Designing a helical minibinder against a site rich in arginine and histidine

The site on this target, 2,4-dihydroxyhept-2-ene-1,7-dioic acid aldolase from Alphaproteobacteria, posed a problem of mixed chemistry. Its helices presented arginines and histidines interspersed with phenylalanines and a glutamine. Arginine has a charged tip on a partly nonpolar stem, and histidine can both form hydrogen bonds and stack against other rings, so a binder had to accommodate polar and greasy surfaces lying side by side.

The target sequence was: MPQSTARFATEAADRYLVQLTRHFAHRIPTAQQGRSGTCTFDMGTATLRADDTGLDIRIDSDAAEGLAQVRQTVESHLLRFAFREDPQPLHWS

The starting design, an 86-residue minibinder, was: GILRLLIRIARLIRRIVRFIYVVGPSDITRREQREIRDEFEDIRREHARLEREQPDAEQMEEATDEFDSAAVWYEDLNEAVRRARQ

This is the structural model for those sequences.
């Protein structure tokens, strides 16, 4: 199953996790437990995990197009929430 | 104050969500777009003022978090409208 990962270095990962999950909850199923969360898009699933130094993001999709679409959606929203940090684009593996 | 700002922000977010998912971005008029832009800018100015005047107030951190959320929704709306008009 195609998957892709990125890490966003930040001291505010817990805040971004909440902001992302709350935002997407308006349109898709989301769940948050502790320092982890999931966002279930039509084209794939984003799994988020915060720790003291950053936010880990994993995207799972059945298709390369879905993988790319969910990556773009999560990244663009994260970077908007984090605009005060002047963030760089994520490096996806 | 801060409570009134929070209410304004919540109302703006709900209005934007409705425009995206209920009305549809291709049906949003230019007047409605201007009204949302003007309210967002008023909220931005009021948030900036309160942050300067009451940075340690109990609800100020919540107001900043909610304002940041409104900004993300505002960008979502602008992108949706732009795509609908291409």
């Amino acid at each position: 199953m195609p998957q892709s990962t990125a890490r966003f270095a930040t001291e505010a990962a817990d805040r971004y996790l909440v902001q992302l999950t709350r935002h997407f909850a308006h349109r898709i199923p989301t769940a948050q437990q502790g320092r982890s969360g999931t966002c279930t898009f039509d084209m794939g699933t984003a799994t988020l995990r915060a720790d003291d130094t950053g936010l880990d993001i994993r995207i799972d999709s059945d298709a390369a197009e879905g993988l790319a679409q969910v990556r773009q959606t999560v990244e663009s929203h994260l970077l908007r929430f984090a605009f005060r940090e002047d963030p760089q684009p994520l490096h996806w593996s | 104050g801060i409570l009134r700002l929070l209410i304004r922000i919540a109302r703006l977010i709900r209005r934007i969500v409705r425009f995206i998912y209920v009305v549809g971005p291709s049906d949003i008029t230019r007047r409605e777009q201007r009204e949302i832009r003007d309210e967002f800018e008023d909220i931005r100015r009021e948030h900036a003022r309160l942050e300067r005047e009451q940075p340690d107030a109990e609800q100020m951190e919540e107001a900043t978090d909610e304002f940041d959320s409104a900004a993300v929704w505002y960008e979502d709306l602008n992108e949706a409208v732009r795509r609908a008009r291409q």

All structures here were predicted, and each verdict on binding was computed from the modelled interface, not measured.

In the starting model, the binder's first helix laid V17 against target H26 and Y21 against target R27. Its third helix supplied the other main contacts. Binder D65 and E75 rested against target R15 and R80, respectively, while E66, D68 and D76 formed salt bridges with R22, R84 and R80. Between them lay binder V72 and W73, both against target H23. Each design below was compared with the parent sequence, meaning the best one found up to that point, and all mutations were in the binder.

1. D76S made predicted binding much weaker. In the parent sequence, this third-helix aspartate hydrogen-bonded to target H23 and H77 as well as pairing with R80. With serine there, the binder could no longer be placed reliably on the target. A hydroxyl can form hydrogen bonds, but it probably could not replace a carboxylate that offered both charge and the reach to meet these neighbours.

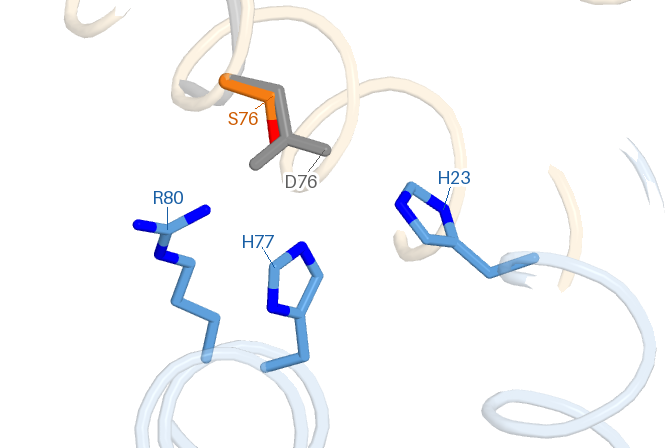
D76S overlaid on the parent's pose near target H23, H77 and R80, with the old side chain gray, the new one orange and target residues blue. Each close-up shows one of several predicted models, with close polar atoms joined by dashes; the description keeps to bonds found in a majority of the models.

2. V72S with W73K came out far behind in the prediction, with no dependable model of the complex. Binder V72 had nestled against target H23, R80 and F81, and W73 had lain against H23 and H26 while hydrogen-bonding to H23. The pair stripped away nonpolar surface and brought a positive charge to an already basic site. Either mutation could have done the damage.

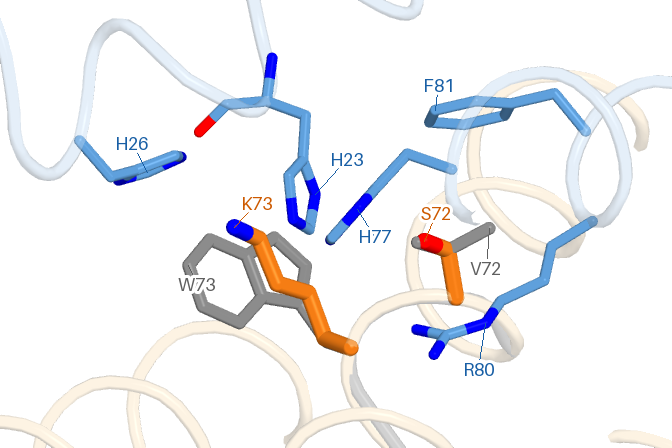
V72S and W73K overlaid on the parent's pose, with target H23, H26, R80 and F81.

3. D68W together with D76T was predicted to weaken binding greatly, and the binder's position became uncertain. Both mutations removed third-helix carboxylates, the partners of target R84 and R80, respectively. Since a small hydroxyl residue at 76 had already fared badly, threonine might have accounted for the whole loss, leaving the effect of tryptophan at 68 unknown.

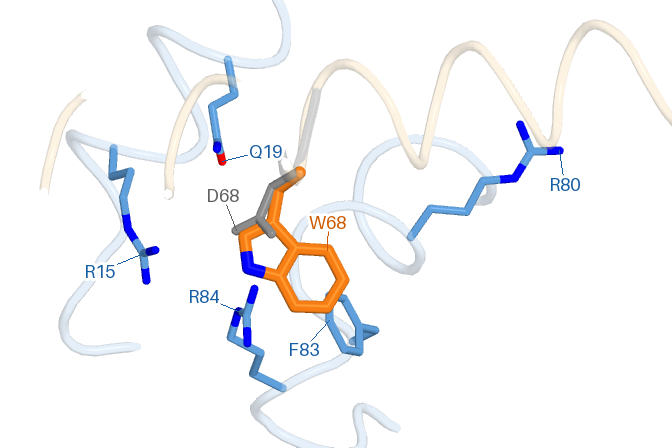
D68W overlaid on the parent's pose, with target R80, F83 and R84.

4. E66F left predicted binding about the same, and the parent sequence was kept. The glutamate had formed a salt bridge with target R22, whereas the phenylalanine found no lasting partner. That bridge therefore seemed dispensable, perhaps because an ion pair exposed to water gains little over leaving both charges solvated.

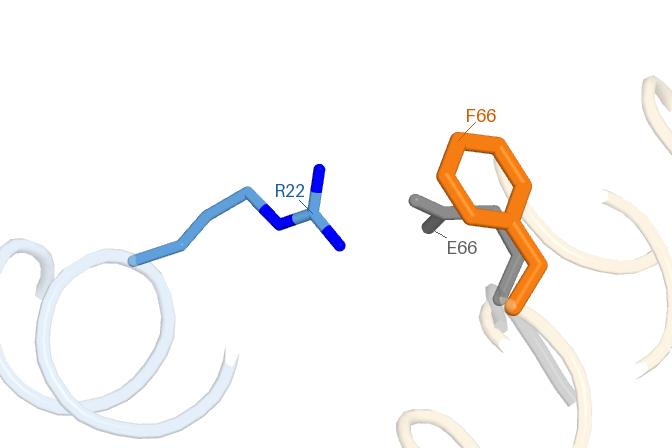
E66F with target R22.

5. W73V was predicted to impair binding severely. The tryptophan had spread its indole against target H23 and H26 and hydrogen-bonded to H23; the valine design had no well-defined placement. Valine is hydrophobic too, so greasiness alone was evidently insufficient. The position probably needed the breadth of the ring, its hydrogen-bonding nitrogen, or both.

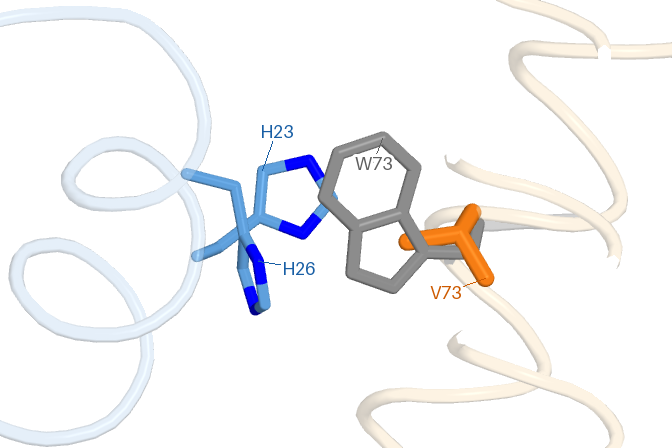
W73V overlaid on the parent's pose beside target H23 and H26.

6. With Y21L and E79K, predicted binding was far weaker and the docking became unreliable. Binder Y21, on the first helix, had rested against target R27, and leucine lacks the aromatic face that suits a guanidinium group. Binder E79, on the third helix, had made no consistent contact, but reversing its charge could have repelled the nearby arginine. The two effects could not be separated.

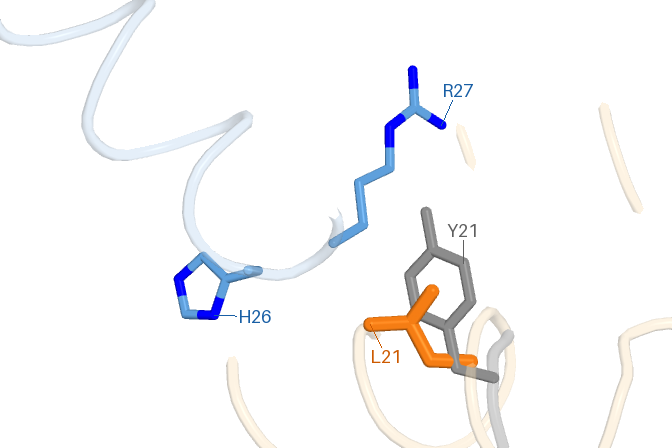
Y21L overlaid on the parent's pose, with target H26 and R27.

7. E79P came out behind in the prediction, and the model did not settle on a trustworthy complex. The glutamate had no regular target partner to lose, so direct contacts did not explain this. Proline lacks the backbone amide hydrogen that a helix needs, and it may have distorted the third helix about a turn beyond binder D76.

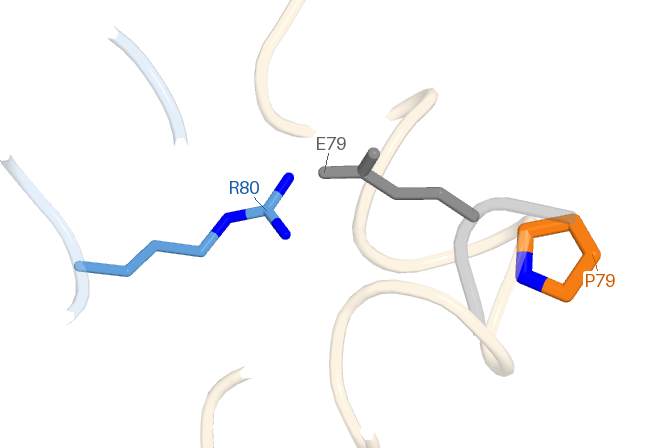
E79P overlaid on the parent's pose near target R80.

8. D76E was predicted to weaken binding sharply. Glutamate kept the negative charge and added only a methylene, yet the arrangement with target H23, H77 and R80 gave way to an uncertain placement of the whole binder. Charge alone was thus not enough. The shorter aspartate presumably held its carboxylate at the distance this cluster required.

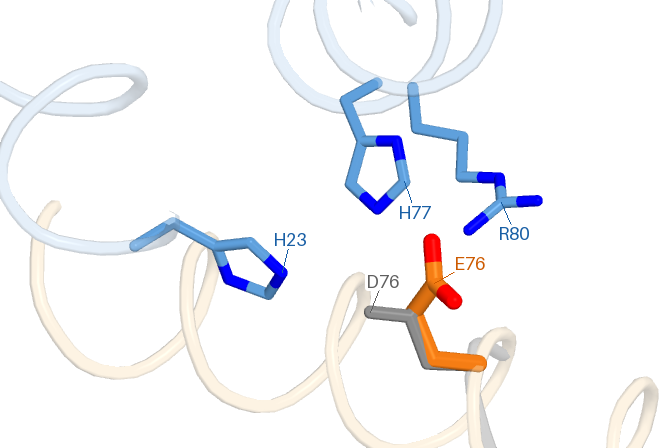
D76E overlaid on the parent's pose among target H23, H77 and R80.

9. For S69P, predicted binding was weaker. The serine had only grazed target R22 and F81, but the proline design could not be docked with assurance. Binder position 69 lay in the middle of the contacting stretch of the third helix, so a disturbed backbone was a likelier cause than the loss of those faint contacts.

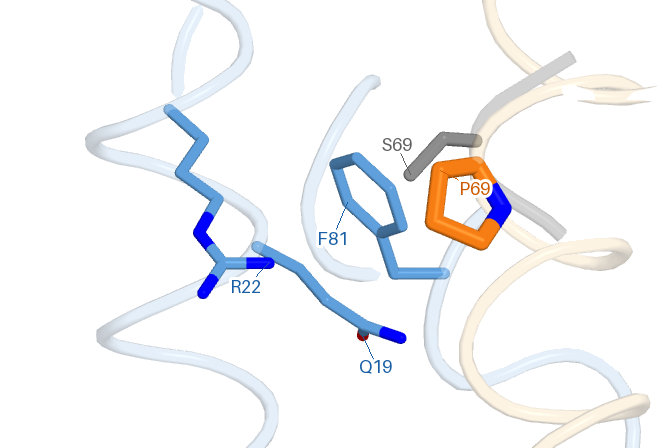
S69P with target Q19, R22 and F81.

10. V72E came out well behind in the prediction, by a large margin, and yielded no credible complex. An acid might have seemed a natural partner for target R80, but the valine had also fitted against H23 and F81. Glutamate in that spot would probably have had to shed water beside the phenylalanine ring, a cost the arginine apparently could not repay.

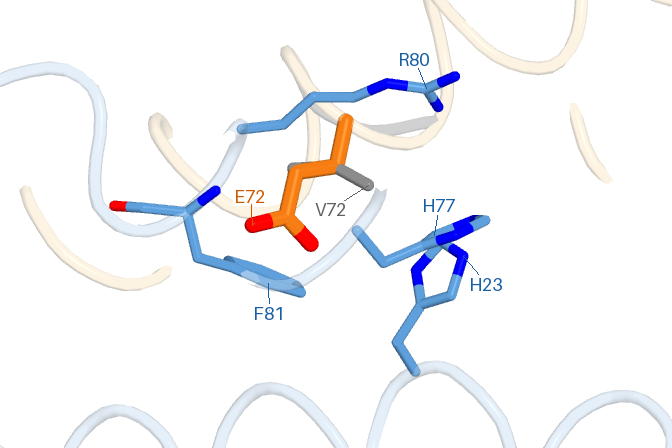
V72E overlaid on the parent's pose, with target H23, H77, R80 and F81.

11. D76E combined with E79K was predicted to impair binding heavily. The aspartate's links to target H23, H77 and R80 were again replaced by an unresolved placement. D76E had done as much alone, so this design showed only that lysine at 79, where the glutamate had no firm contact, did not rescue it.

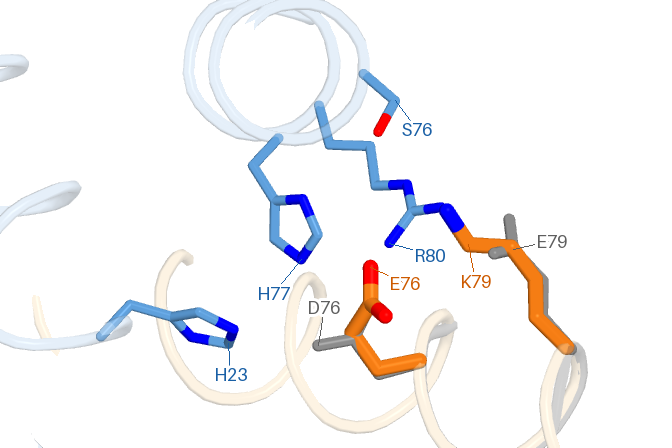
D76E and E79K overlaid on the parent's pose near target H23, H77 and R80.

12. S69G with V72M left predicted binding essentially unchanged, and neither was carried forward. Methionine kept the valine's contacts with target H23, R80 and F81, reached H77, and made a backbone hydrogen bond with R80, while glycine skimmed H23 and F81. Elsewhere, binder E61 met target R15 and D65 met Q19, but D76 lost its hydrogen bonds to both histidines. Gains and losses may have cancelled. At least alongside glycine, position 72 tolerated a longer nonpolar side chain.

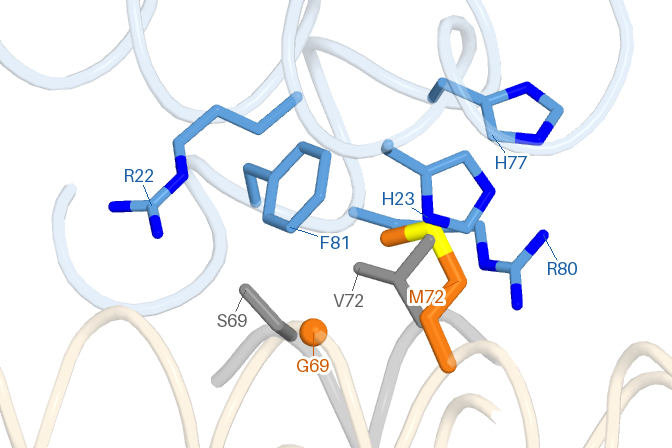
S69G and V72M with target R22, H23, H77, R80 and F81.

13. E61Q made predicted binding much stronger, and this design became the parent sequence. The glutamate, early in the third helix, had had no persistent target contact, and the glutamine merely brushed target R15. So small a change in contacts did not explain the gain. One possibility was that a neutral amide eased repulsion among the binder's own nearby acids, including E58, E62 and D65, and steadied the helix.

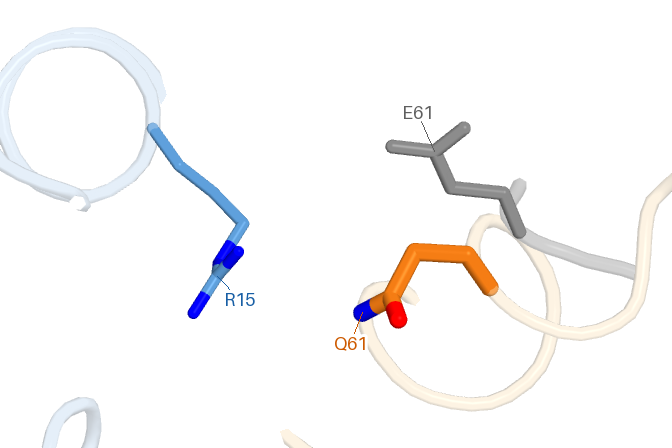
E61Q with target R15.

14. D76Y, made in the new E61Q parent sequence, fell far behind in the prediction. The aspartate had still been engaging target H23, H77 and R80, and the tyrosine design had no convincing bound arrangement. A bulky, uncharged ring was a poor mimic of a compact carboxylate, in keeping with the idea that both size and charge mattered here.

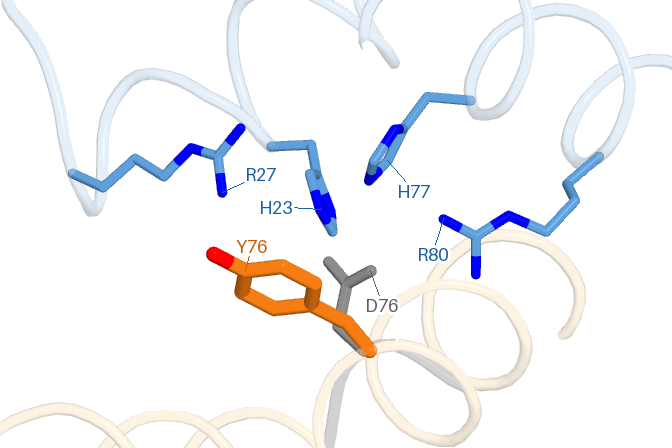
D76Y overlaid on the parent's pose, with target H23, R27, H77 and R80.

15. V72E plus W73M was predicted to weaken binding drastically, leaving the binder's location in doubt. The pair put a charge where valine had met target H23, R80 and F81, and a flexible chain where the indole had covered H23 and H26. V72E alone had been very damaging in the earlier parent sequence, so methionine at 73 could not be judged separately.

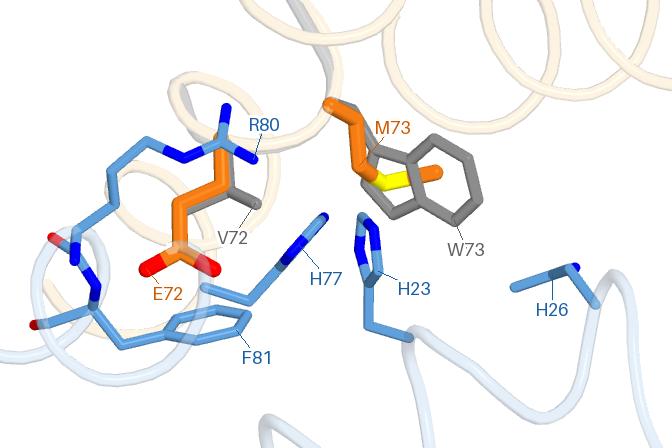
V72E and W73M overlaid on the parent's pose, with target H23, H26, R80 and F81.

16. H47Y was predicted to impair binding. This residue sat on the binder's second helix, and histidine and tyrosine alike made only glancing contact with target R84. The contacts therefore offered no explanation, although the larger ring might have disturbed the way the binder's own helices fitted together.

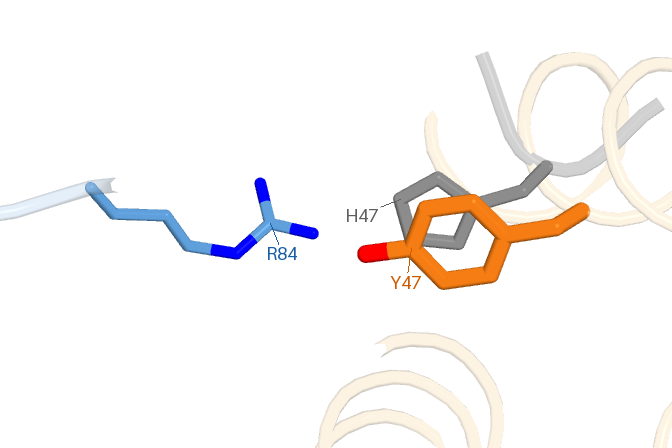
H47Y with target R84.

17. F19L made no appreciable difference to predicted binding and was not retained. Neither the phenylalanine nor the leucine at this first-helix position engaged the target consistently. Exchanging one hydrophobic side chain for another away from the interface appeared to be tolerated.

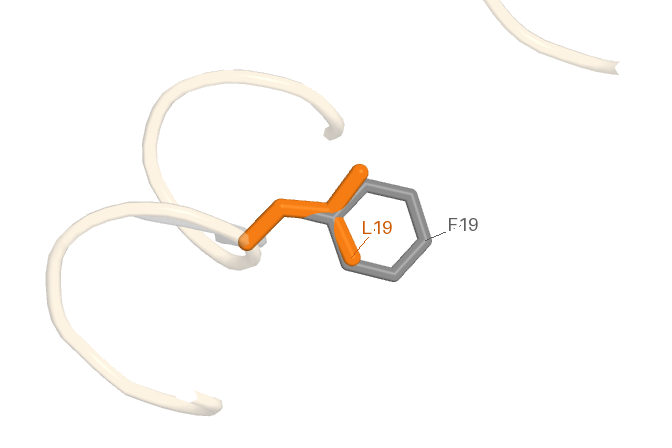
F19L, with no target residue near enough to be drawn.

18. I2V with A10E came out far ahead in the prediction, and both joined E61Q in the parent sequence. Both lay in the first helix, where position 2 stayed clear of the target and the new E10, unlike alanine, lightly touched target H26. Other contacts shifted more: binder I13 settled against H26, Q61 pressed against R15, and E62 formed a salt bridge with R22. Meanwhile E75 left target R80, and D76 lost its hydrogen bonds to H23 and H77. The gain may have come from this reseating, or from added negative charge facing a basic site, but neither mutation was tested alone.

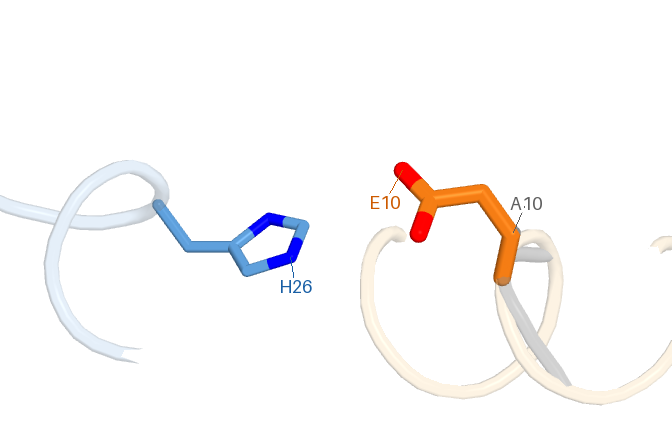
A10E beside target H26, with the old binder overlaid on the new pose.

19. With V72Q, predicted binding was much weaker. The valine had remained against target H23, R80 and F81, and the glutamine design could not be positioned with any certainty. Glutamine is neutral and about as long as the methionine tolerated earlier, so polarity, more than charge or length, seemed to be what this spot rejected.

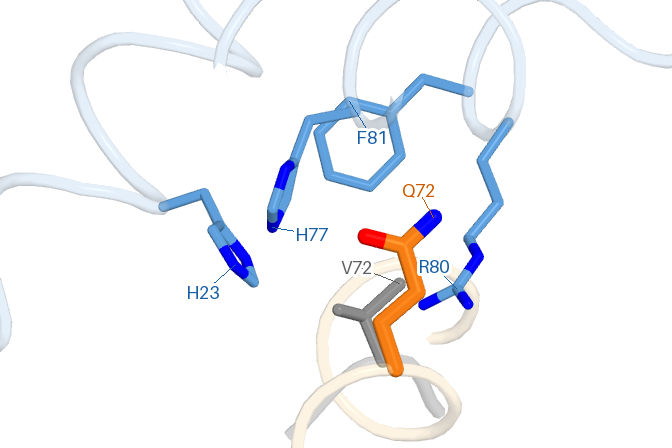
V72Q overlaid on the parent's pose, with target H23, H77, R80 and F81.

The best design overall was design 18, carrying I2V, A10E and E61Q. Its predicted binding was far stronger than that of the starting design, and its interface was modelled with confidence.

Its sequence was: GVLRLLIRIERLIRRIVRFIYVVGPSDITRREQREIRDEFEDIRREHARLEREQPDAEQMQEATDEFDSAAVWYEDLNEAVRRARQ

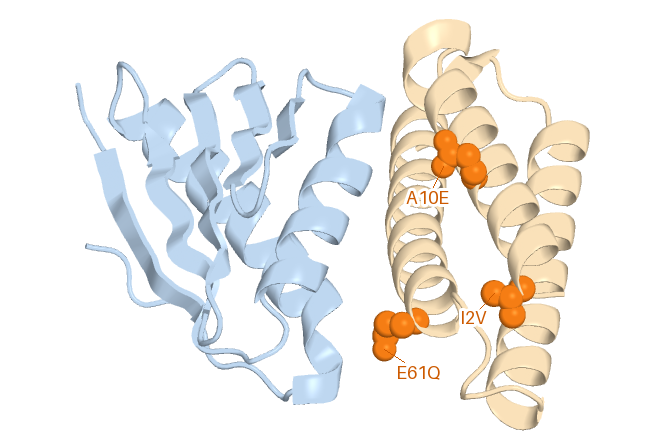
The whole final complex, with the target pale blue, the binder pale orange and the side chains that differ from the start as orange spheres.

The predictions favored a binder with a nonpolar centre on its third helix. Position 72 needed a hydrophobic side chain against target H23, R80 and F81: valine, or possibly methionine. Position 73 was best served by tryptophan, which in the final model hydrogen-bonded to H23 and lay against H23, H26 and R27. Nearby, binder S69 hydrogen-bonded to H23 and met F81. From the first helix, I13 and V17 covered target H26 and Y21 met R27, although none of these was mutated alone.

Around that centre, the models favored acids facing the target's arginines: binder D65 with R15, E62 and E66 with R22, and D68 with R84. These were not all necessarily essential, since E66 could be replaced, and neutral glutamine was preferred to glutamate at 61. Aspartate was the choice at 76, where every replacement was predicted to be very costly, though it was not among the main contacts of the final model and was not mutated again there. The predictions argued against polar residues at 72, a small side chain at 73, proline in the third helix and tyrosine at 47. They favored keeping Q61 and the V2 and E10 pair, changes made outside the original contacts that left the centre intact.